The target is the DUF6950 domain-containing protein from *Micavibrio aeruginosavorus*, possibly one domain of it, and the binder is a 64-residue minibinder.

Target sequence: MIHKLKNWPGAFASALSHAQSKPFIWGENDCCLFACNCILAITGVDLARTFRGYNTANEATAHIAGYGGLYELVSAICREHGMPEIPPRQARRGDPVLFEGGFGLTLGICVGDKIVAPGRNSLSSYGILKGLHAWRIE

Starting binder sequence: MSELYKKYMGQFNFAKNYVRERGKSNELAIKVIKSYLGNNFKSDEEERIFREALEEFKRELAKE

Predicted starting complex, target first:
Amino acid sequence: MIHKLKNWPGAFASALSHAQSKPFIWGENDCCLFACNCILAITGVDLARTFRGYNTANEATAHIAGYGGLYELVSAICREHGMPEIPPRQARRGDPVLFEGGFGLTLGICVGDKIVAPGRNSLSSYGILKGLHAWRIE
Amino acid sequence: MSELYKKYMGQFNFAKNYVRERGKSNELAIKVIKSYLGNNFKSDEEERIFREALEEFKRELAKE
Repeated sequence: MIHKLKNWPGAFASALSHAQSKPFIWGENDCCLFACNCILAITGVDLARTFRGYNTANEATAHIAGYGGLYELVSAICREHGMPEIPPRQARRGDPVLFEGGFGLTLGICVGDKIVAPGRNSLSSYGILKGLHAWRIE
Repeated sequence: MSELYKKYMGQFNFAKNYVRERGKSNELAIKVIKSYLGNNFKSDEEERIFREALEEFKRELAKE
């Protein structure tokens, strides 16, 4: 069962700071790997361990399509690690949140009243009310 | 036609071919394209080109 580490607030802040200045890069700083990197800092568990190592949009597409969509992929991985789905308005700092992006679902991390995800030049933020699905890290 | 437009069409066709090879529908390809490929633009111009390419891709799918 996945759990937050004792020092998780500092580790999470460091992960966010590290990601803040990065451009979007498939296989390094895309929405899924950003979220997994934050969760790795928070919990010590790498939810991406079975799919890290890709570096193209086509490879990312294959992973997502294999599950039947982004929700299906995230839901399956969260379920495997004991992270129950919760209403997005109940999400807390560090919880992954699927939200409506410009063209469809994308993945981010809750930072309180906002969701952060990789954007054009740095992390972009969105109101928590844009959230559609969230998962709890205990 | 821009190089970026061609890149997006290539990615869309990859998604289409990938799902078809596995017996899945074009709707899954669109779903994946919209949720993952479509969320990270460096400029309004890149987003505009993506939108144009996606609408053309959808139109071509409708003819099949």

The structures are models, not experiments, and every verdict on binding below is likewise computed, resting on how a structure prediction model rated the interface; nothing here has been measured.

The first mutant carries G38P, and from what the model says, this substitution likely enhances binding relative to the starting design. Position 38 lies in the binder's second helix, facing the target's loop residue Phe103. Glycine has no side chain and hardly reaches that ring, whereas Pro38 packs against it. The neighboring binder residue Asn39 loses its packing on target Thr106, evidently a tolerable price. The likely gain is added nonpolar surface against an aromatic ring. G38P is carried forward.

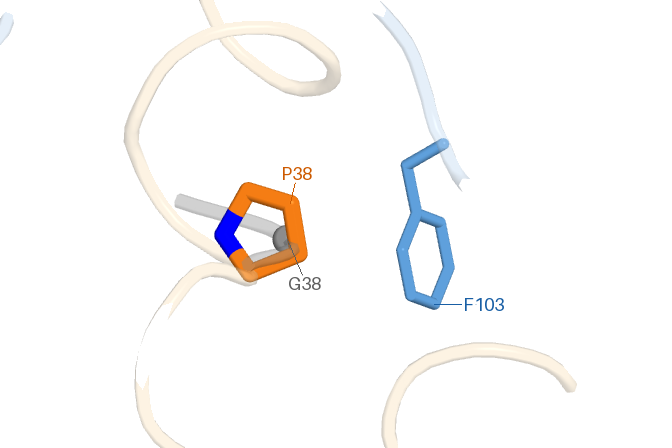
Close-up of G38P beside target Phe103, with the old side chain in gray, the new one in orange and the target in blue. Each close-up shows one of several predicted models, with close polar atoms joined by dashes; some don't hold up in repeat predictions, and the text doesn't count them.

Next comes Q11N + Y36W + F41Y. Predicted binding after this triple substitution is far weaker than that of the best design so far. Gln11, in helix 1, only grazes target Ala57 and Asn58. Tyr36, in helix 2, is much more engaged: it packs among Trp26, Asp30, Cys31, Cys32, Ala60 and Ile64 and hydrogen-bonds to Asp30 and Tyr54. Phe41, in the loop after helix 2, packs on Phe103, and its own backbone hydrogen-bonds to Arg120. The model can't place the mutant with confidence, so its new contacts can't be read. The larger Trp36 may not fit where Tyr36 sat, but the three changes can't be separated. The best design stays as it was.

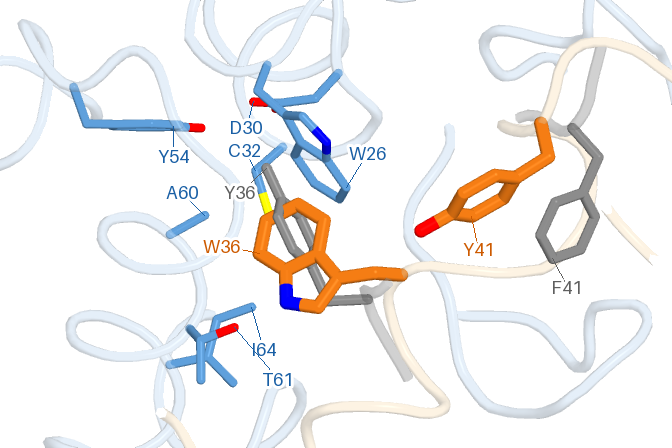
Close-up of Y36W and F41Y, with target residues Trp26, Asp30, Cys32, Tyr54, Ala60, Thr61 and Ile64.

The next mutant has a single substitution in helix 1, Y18F, and is probably a neutral change by the model's estimate. Tyr18 packs on target Ala62 and Ala65, and its side chain hydrogen-bonds to the backbone of Ala62. Phe18 gives up that bond but keeps both packing contacts. The ring's nonpolar contact seems to matter more here than its hydroxyl. Y18F is not carried forward.

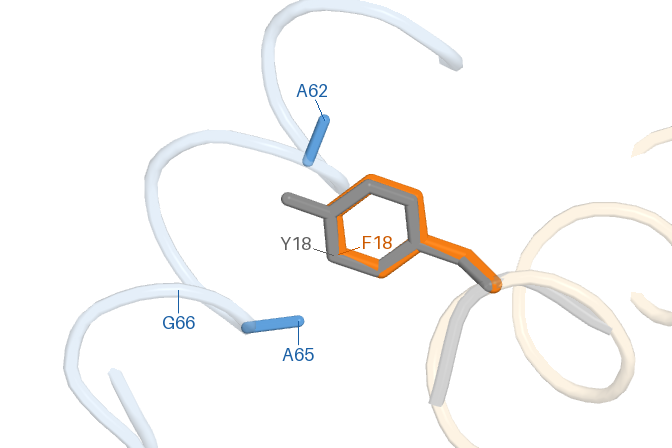
Close-up of Y18F, with target residues Ala62, Ala65 and Gly66.

Y36R changes position 36 alone. Between this mutant and the best design so far, the predicted advantage in binding goes heavily to the latter. Arg36 keeps only a light touch on target Trp26 and Ala57, in place of tyrosine's broad packing and its two hydrogen bonds. The modelled pose shifts as well, and Ser35 loses Leu105 while Pro38 loses Phe103. A long, charged side chain is probably a poor match for a largely nonpolar patch. Tyr36 stays.

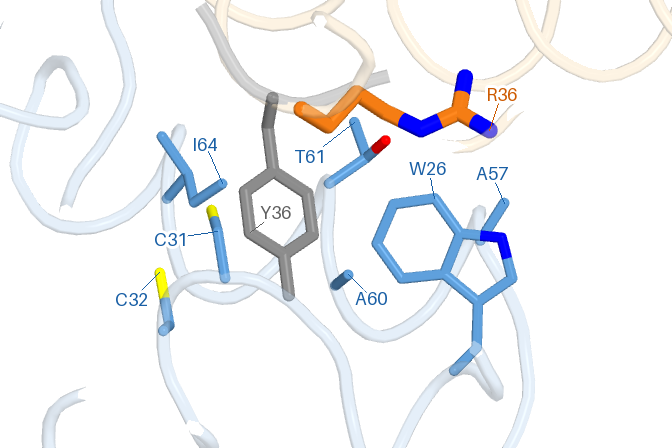
Close-up of Y36R, with target residues Trp26, Cys31, Cys32, Ala57, Ala60, Thr61 and Ile64.

With F41L, the mutant's affinity for the target is estimated to be higher than that of the best design so far. Leu41 still packs on target Phe103, though the backbone hydrogen bond from position 41 to Arg120 is no longer seen. Nearby, binder Asn40 now packs on Trp26. A smaller nonpolar side chain apparently suffices against Phe103, and may let its surroundings settle better. F41L joins G38P in the best design.

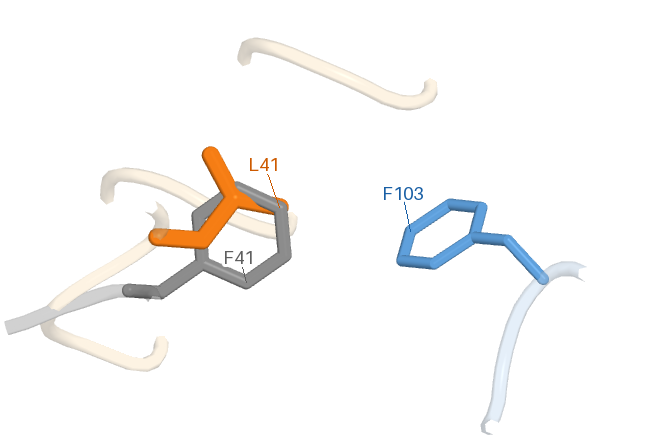
Close-up of F41L beside target Phe103.

Y18F now returns, this time alongside Leu41. From what the model says, it likely has no effect on binding in this setting either. The side-chain hydrogen bond to the backbone of Ala62 goes, the packing on Ala62 and Ala65 stays, and binder Gln11 picks up a contact with Ala57. The same reading holds: the hydroxyl looks dispensable. Tyr18 is kept for now.

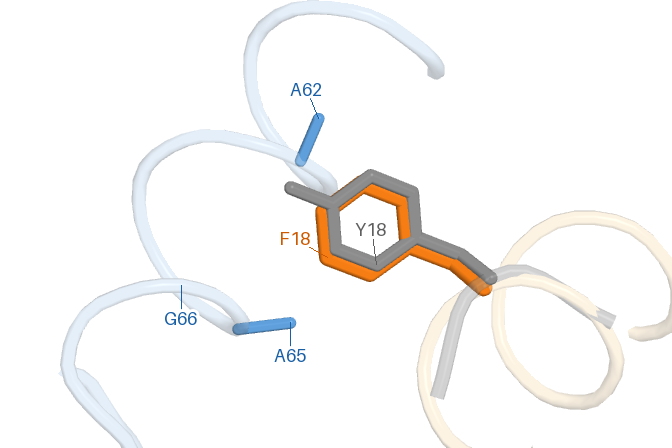
Close-up of Y18F in the newer design, with target residues Ala62, Ala65 and Gly66.

N40G removes a side chain near the end of helix 2. Predicted binding after it is about the same. Asn40 packs on target Phe24 and Trp26; Gly40 only brushes them. The model evidently gives that packing little weight, perhaps because a polar side chain gains little from lying against two aromatic rings. Asn40 remains.

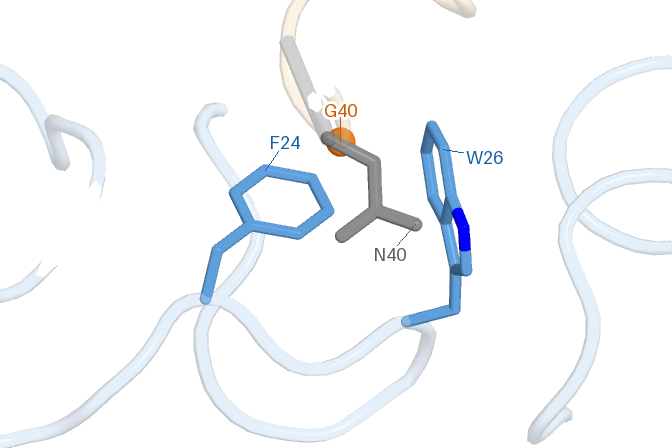
Close-up of N40G, with target residues Phe24 and Trp26.

The S35R + S43E + D44Y mutant is probably a much worse binder, again by prediction. Ser35, in helix 2, packs on target Leu70 and Leu105. Ser43, in the loop, sits at the fringe of Arg120, and Asp44, at the start of helix 3, forms a salt bridge with that same arginine. The mutant has no reliable modelled pose, so the new contacts stay unknown. Arg35 brings bulk and charge to a spot beside two leucines, while Tyr44 gives up the charge that pairs with Arg120; either could hurt, and the data don't say which does. None of the three is kept.

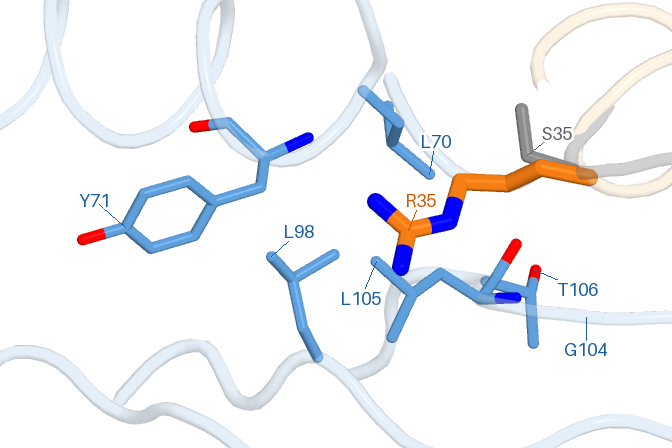
Close-up of S35R, laid onto the earlier design's pose, with target residues Leu70, Tyr71, Leu98, Gly104, Leu105 and Thr106.

Setting N39G against the best design so far, the model calls predicted binding roughly a tie. Asn39, in helix 2, packs on target Phe24 and hydrogen-bonds to Thr106. Gly39 loses that bond and barely meets Phe24. As at position 40, the polar side chain appears to contribute little overall. Asn39 stays in place.

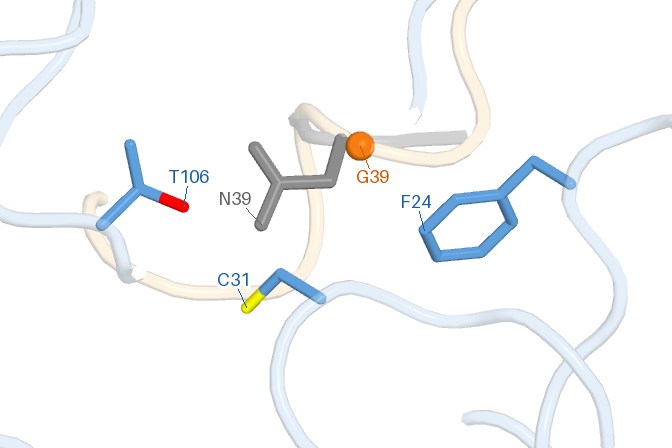
Close-up of N39G, with target residues Phe24, Cys31 and Thr106.

For V32I + K34Q + K42E, the affinity is estimated to be lower than that of the best design so far. Ile32 keeps all of valine's packing on target Thr61, Ile64 and Ala65. Gln34 makes only slight contact with Phe103, on which Lys34 had packed, and Glu42 lacks the hydrogen bond that Lys42's side chain makes to the backbone of Phe24. The losses at 34 and 42 are the likelier causes, though neither is isolated. All three original residues stay.

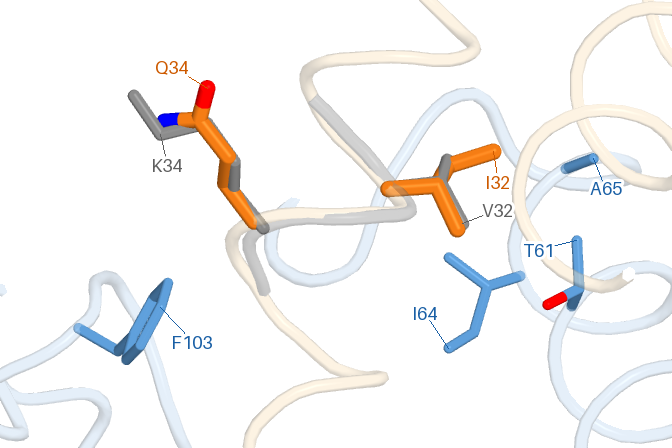
Close-up of V32I and K34Q, with target residues Thr61, Ile64, Ala65 and Phe103.

F14L trims an aromatic residue in helix 1, and from what the model says, it likely diminishes binding severely. Phe14 packs on target Asn58 and Thr61. With leucine there, the model no longer settles on a trustworthy pose, so there are no new contacts to compare. Leucine is nonpolar too, which suggests that the size or flatness of the ring is what counts. Phe14 stays.

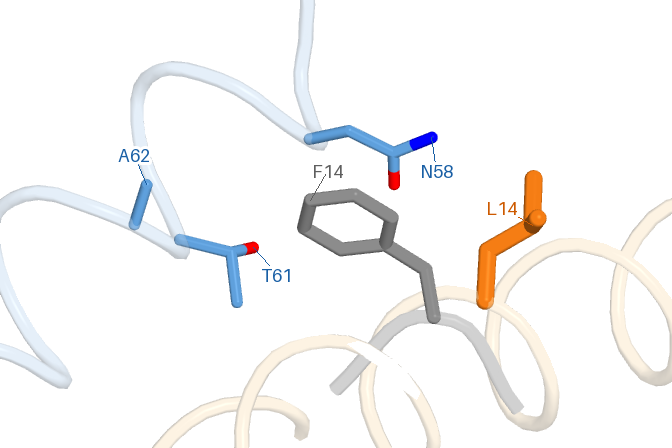
Close-up of F14L, with target residues Asn58, Thr61 and Ala62.

One position along is A15G. Predicted binding after this substitution is far weaker. Neither alanine nor glycine does more than graze target Thr61, so the direct contact hardly changes; what goes is the neighboring Phe14's packing on Thr61. Glycine makes helices more flexible, which may leave Phe14 less well held. Ala15 stays.

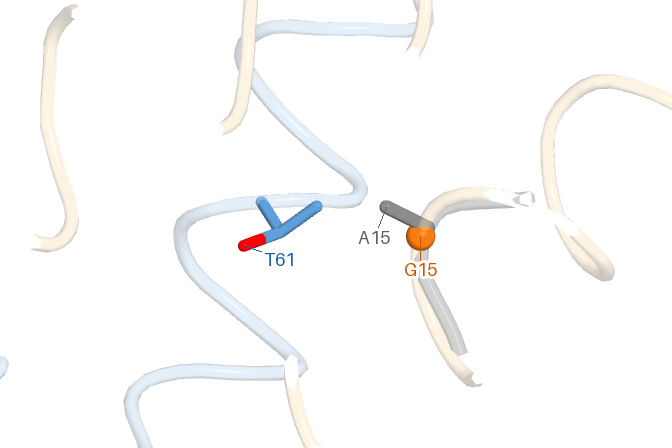
Close-up of A15G beside target Thr61.

K31Y + L41Y + S43D is, as modelled, probably a much worse binder than the best design so far. In helix 2, Lys31's side chain hydrogen-bonds to the backbone of target Gly68 and forms a salt bridge with Glu72. Leu41 packs on Phe103, and Ser43 lies at the edge of Arg120. No dependable pose emerges for the mutant. Tyr31 can't replace lysine's positive charge opposite Glu72, a plausible cause, but the other two changes could contribute. All three are dropped.

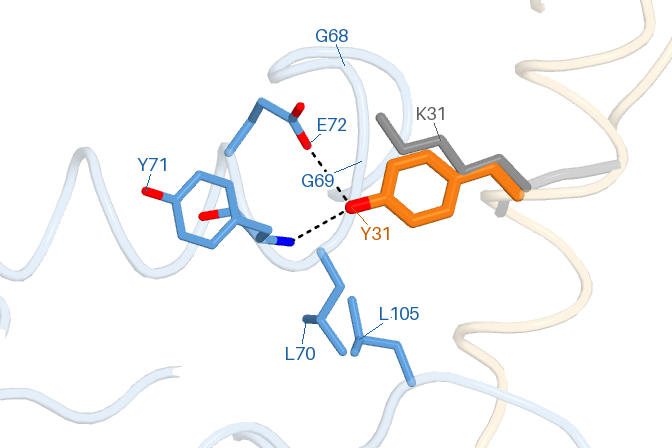
Close-up of K31Y, with target residues Gly68, Gly69, Leu70, Tyr71, Glu72 and Leu105.

E47A tests a charged residue in helix 3. Between mutant and best design so far, the predicted advantage goes to the latter. Glu47 packs on target Phe103 and forms a salt bridge with Arg120; Ala47 keeps the packing and loses the salt bridge. With only that contact gone, the lost charge pairing is the natural explanation. Glu47 stays.

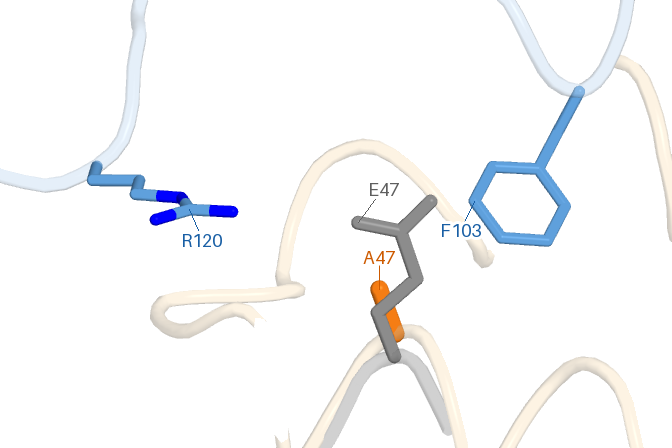
Close-up of E47A, with target residues Phe103 and Arg120.

The next mutant combines Y18F + Y36V + N39G, and its affinity is estimated to be far higher than that of the best design so far. Phe18 and Gly39 behave as they did alone. Val36 gives up tyrosine's hydrogen bonds to target Asp30 and Tyr54 but packs on Trp26, Ala60, Thr61 and Ile64. Phe14 also gains Ala62, and Ser35's side chain now hydrogen-bonds to the backbone of Leu105. Since Y18F and N39G were each neutral singly, compact, nonpolar Val36 is the likeliest source of the gain, though it was never tried alone. All three are carried forward.

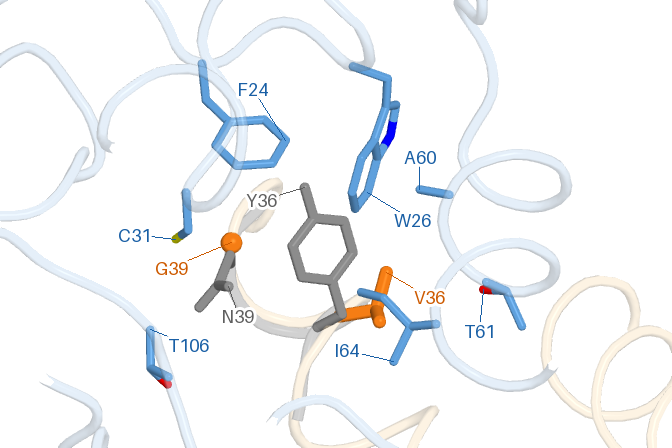
Close-up of Y36V and N39G, with target residues Phe24, Trp26, Cys31, Ala60, Thr61, Ile64 and Thr106.

L28V, near the start of helix 2, likely has no effect on binding, from what the model says. Both leucine and valine pack on target Gly68, so a slightly smaller nonpolar side chain seems to serve equally well. Leu28 is kept.

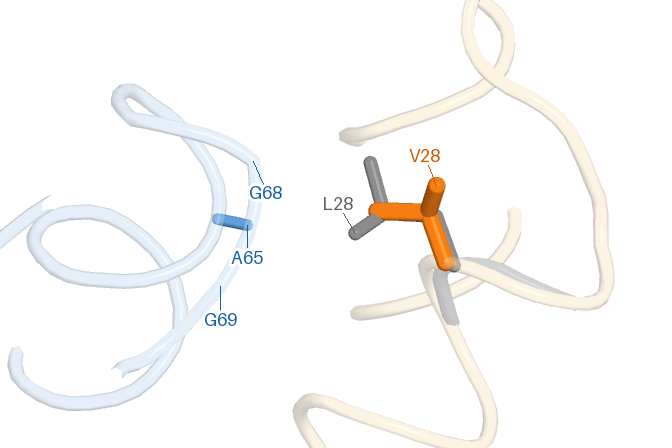
Close-up of L28V, with target residues Ala65, Gly68 and Gly69.

P38G undoes the first substitution in the current background, and predicted binding after it is far weaker. Gly38 falls back to a faint touch on target Phe103. Elsewhere Lys31 loses its salt bridge with Glu72, Ser35 its packing on Leu70, and Val36 trades Ile64 for Ala57. Proline probably helps both by covering Phe103 and by stiffening the backbone. Pro38 stays.

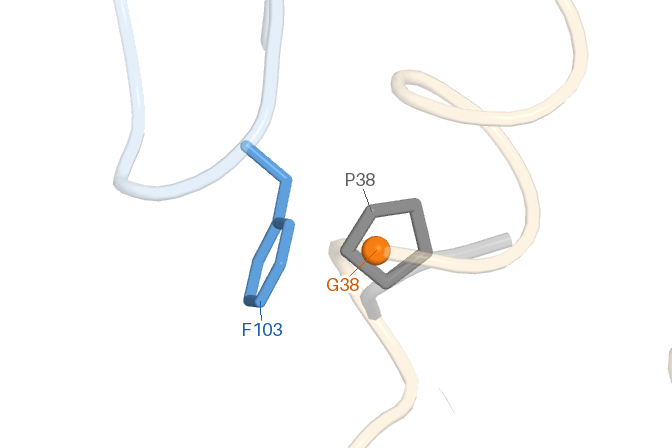
Close-up of P38G beside target Phe103.

Last is R51Q, in helix 3, which the model rates as probably a neutral change. Arginine and glutamine both pack on target Phe103, so the positive charge seems unnecessary there. Arg51 is kept.

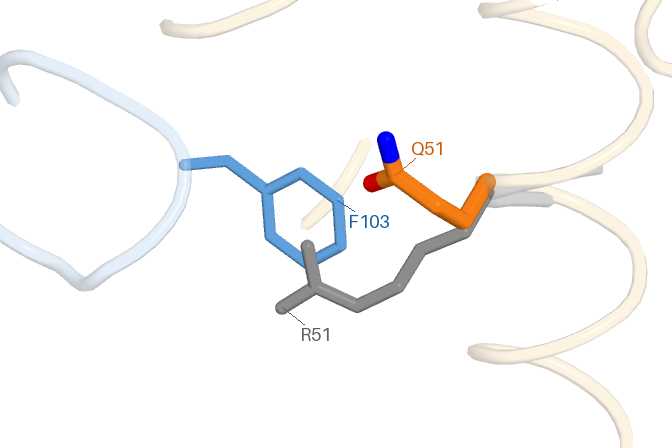
Close-up of R51Q beside target Phe103.

The overall best is therefore the starting design with Y18F + Y36V + G38P + N39G + F41L, predicted to bind far better than the start.

Final binder sequence: MSELYKKYMGQFNFAKNFVRERGKSNELAIKVIKSVLPGNLKSDEEERIFREALEEFKRELAKE

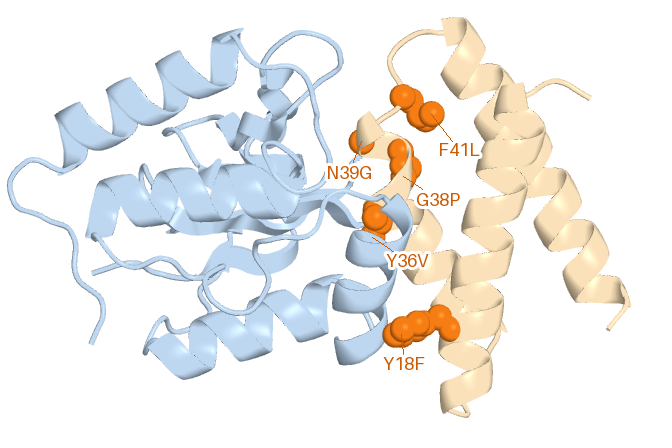
The whole final complex, with the target in pale blue, the binder in pale orange and the side chains that differ from the start as orange spheres.

What this target wants, so far as the predictions go, is a nonpolar core with charges at its rim. Against the helix residues around Thr61, Ala62 and Ala65, they favor phenylalanine at 14, an aromatic ring at 18 with or without its hydroxyl, and alanine rather than glycine at 15. Near Trp26 and Ile64, position 36 appears to suit a compact nonpolar side chain: arginine fares badly alone and tryptophan within a failing group, while valine's benefit comes from a combination. Against Phe103, proline is favored at 38 in both directions of the swap, and leucine beats phenylalanine at 41.

At the rim, an acid at 47 is favored opposite Arg120. Asp44 opposite the same arginine, and Lys31 opposite Glu72, look worth keeping, but they were replaced only in groups, as were Ser35 and Lys34. Positions 28, 39, 40 and 51 tolerate the changes tried, which leaves them freer for other needs. The predictions advise against glycine at 15 or 38 and against charge at 36, and they give reason for caution about bulk at 35 or 36.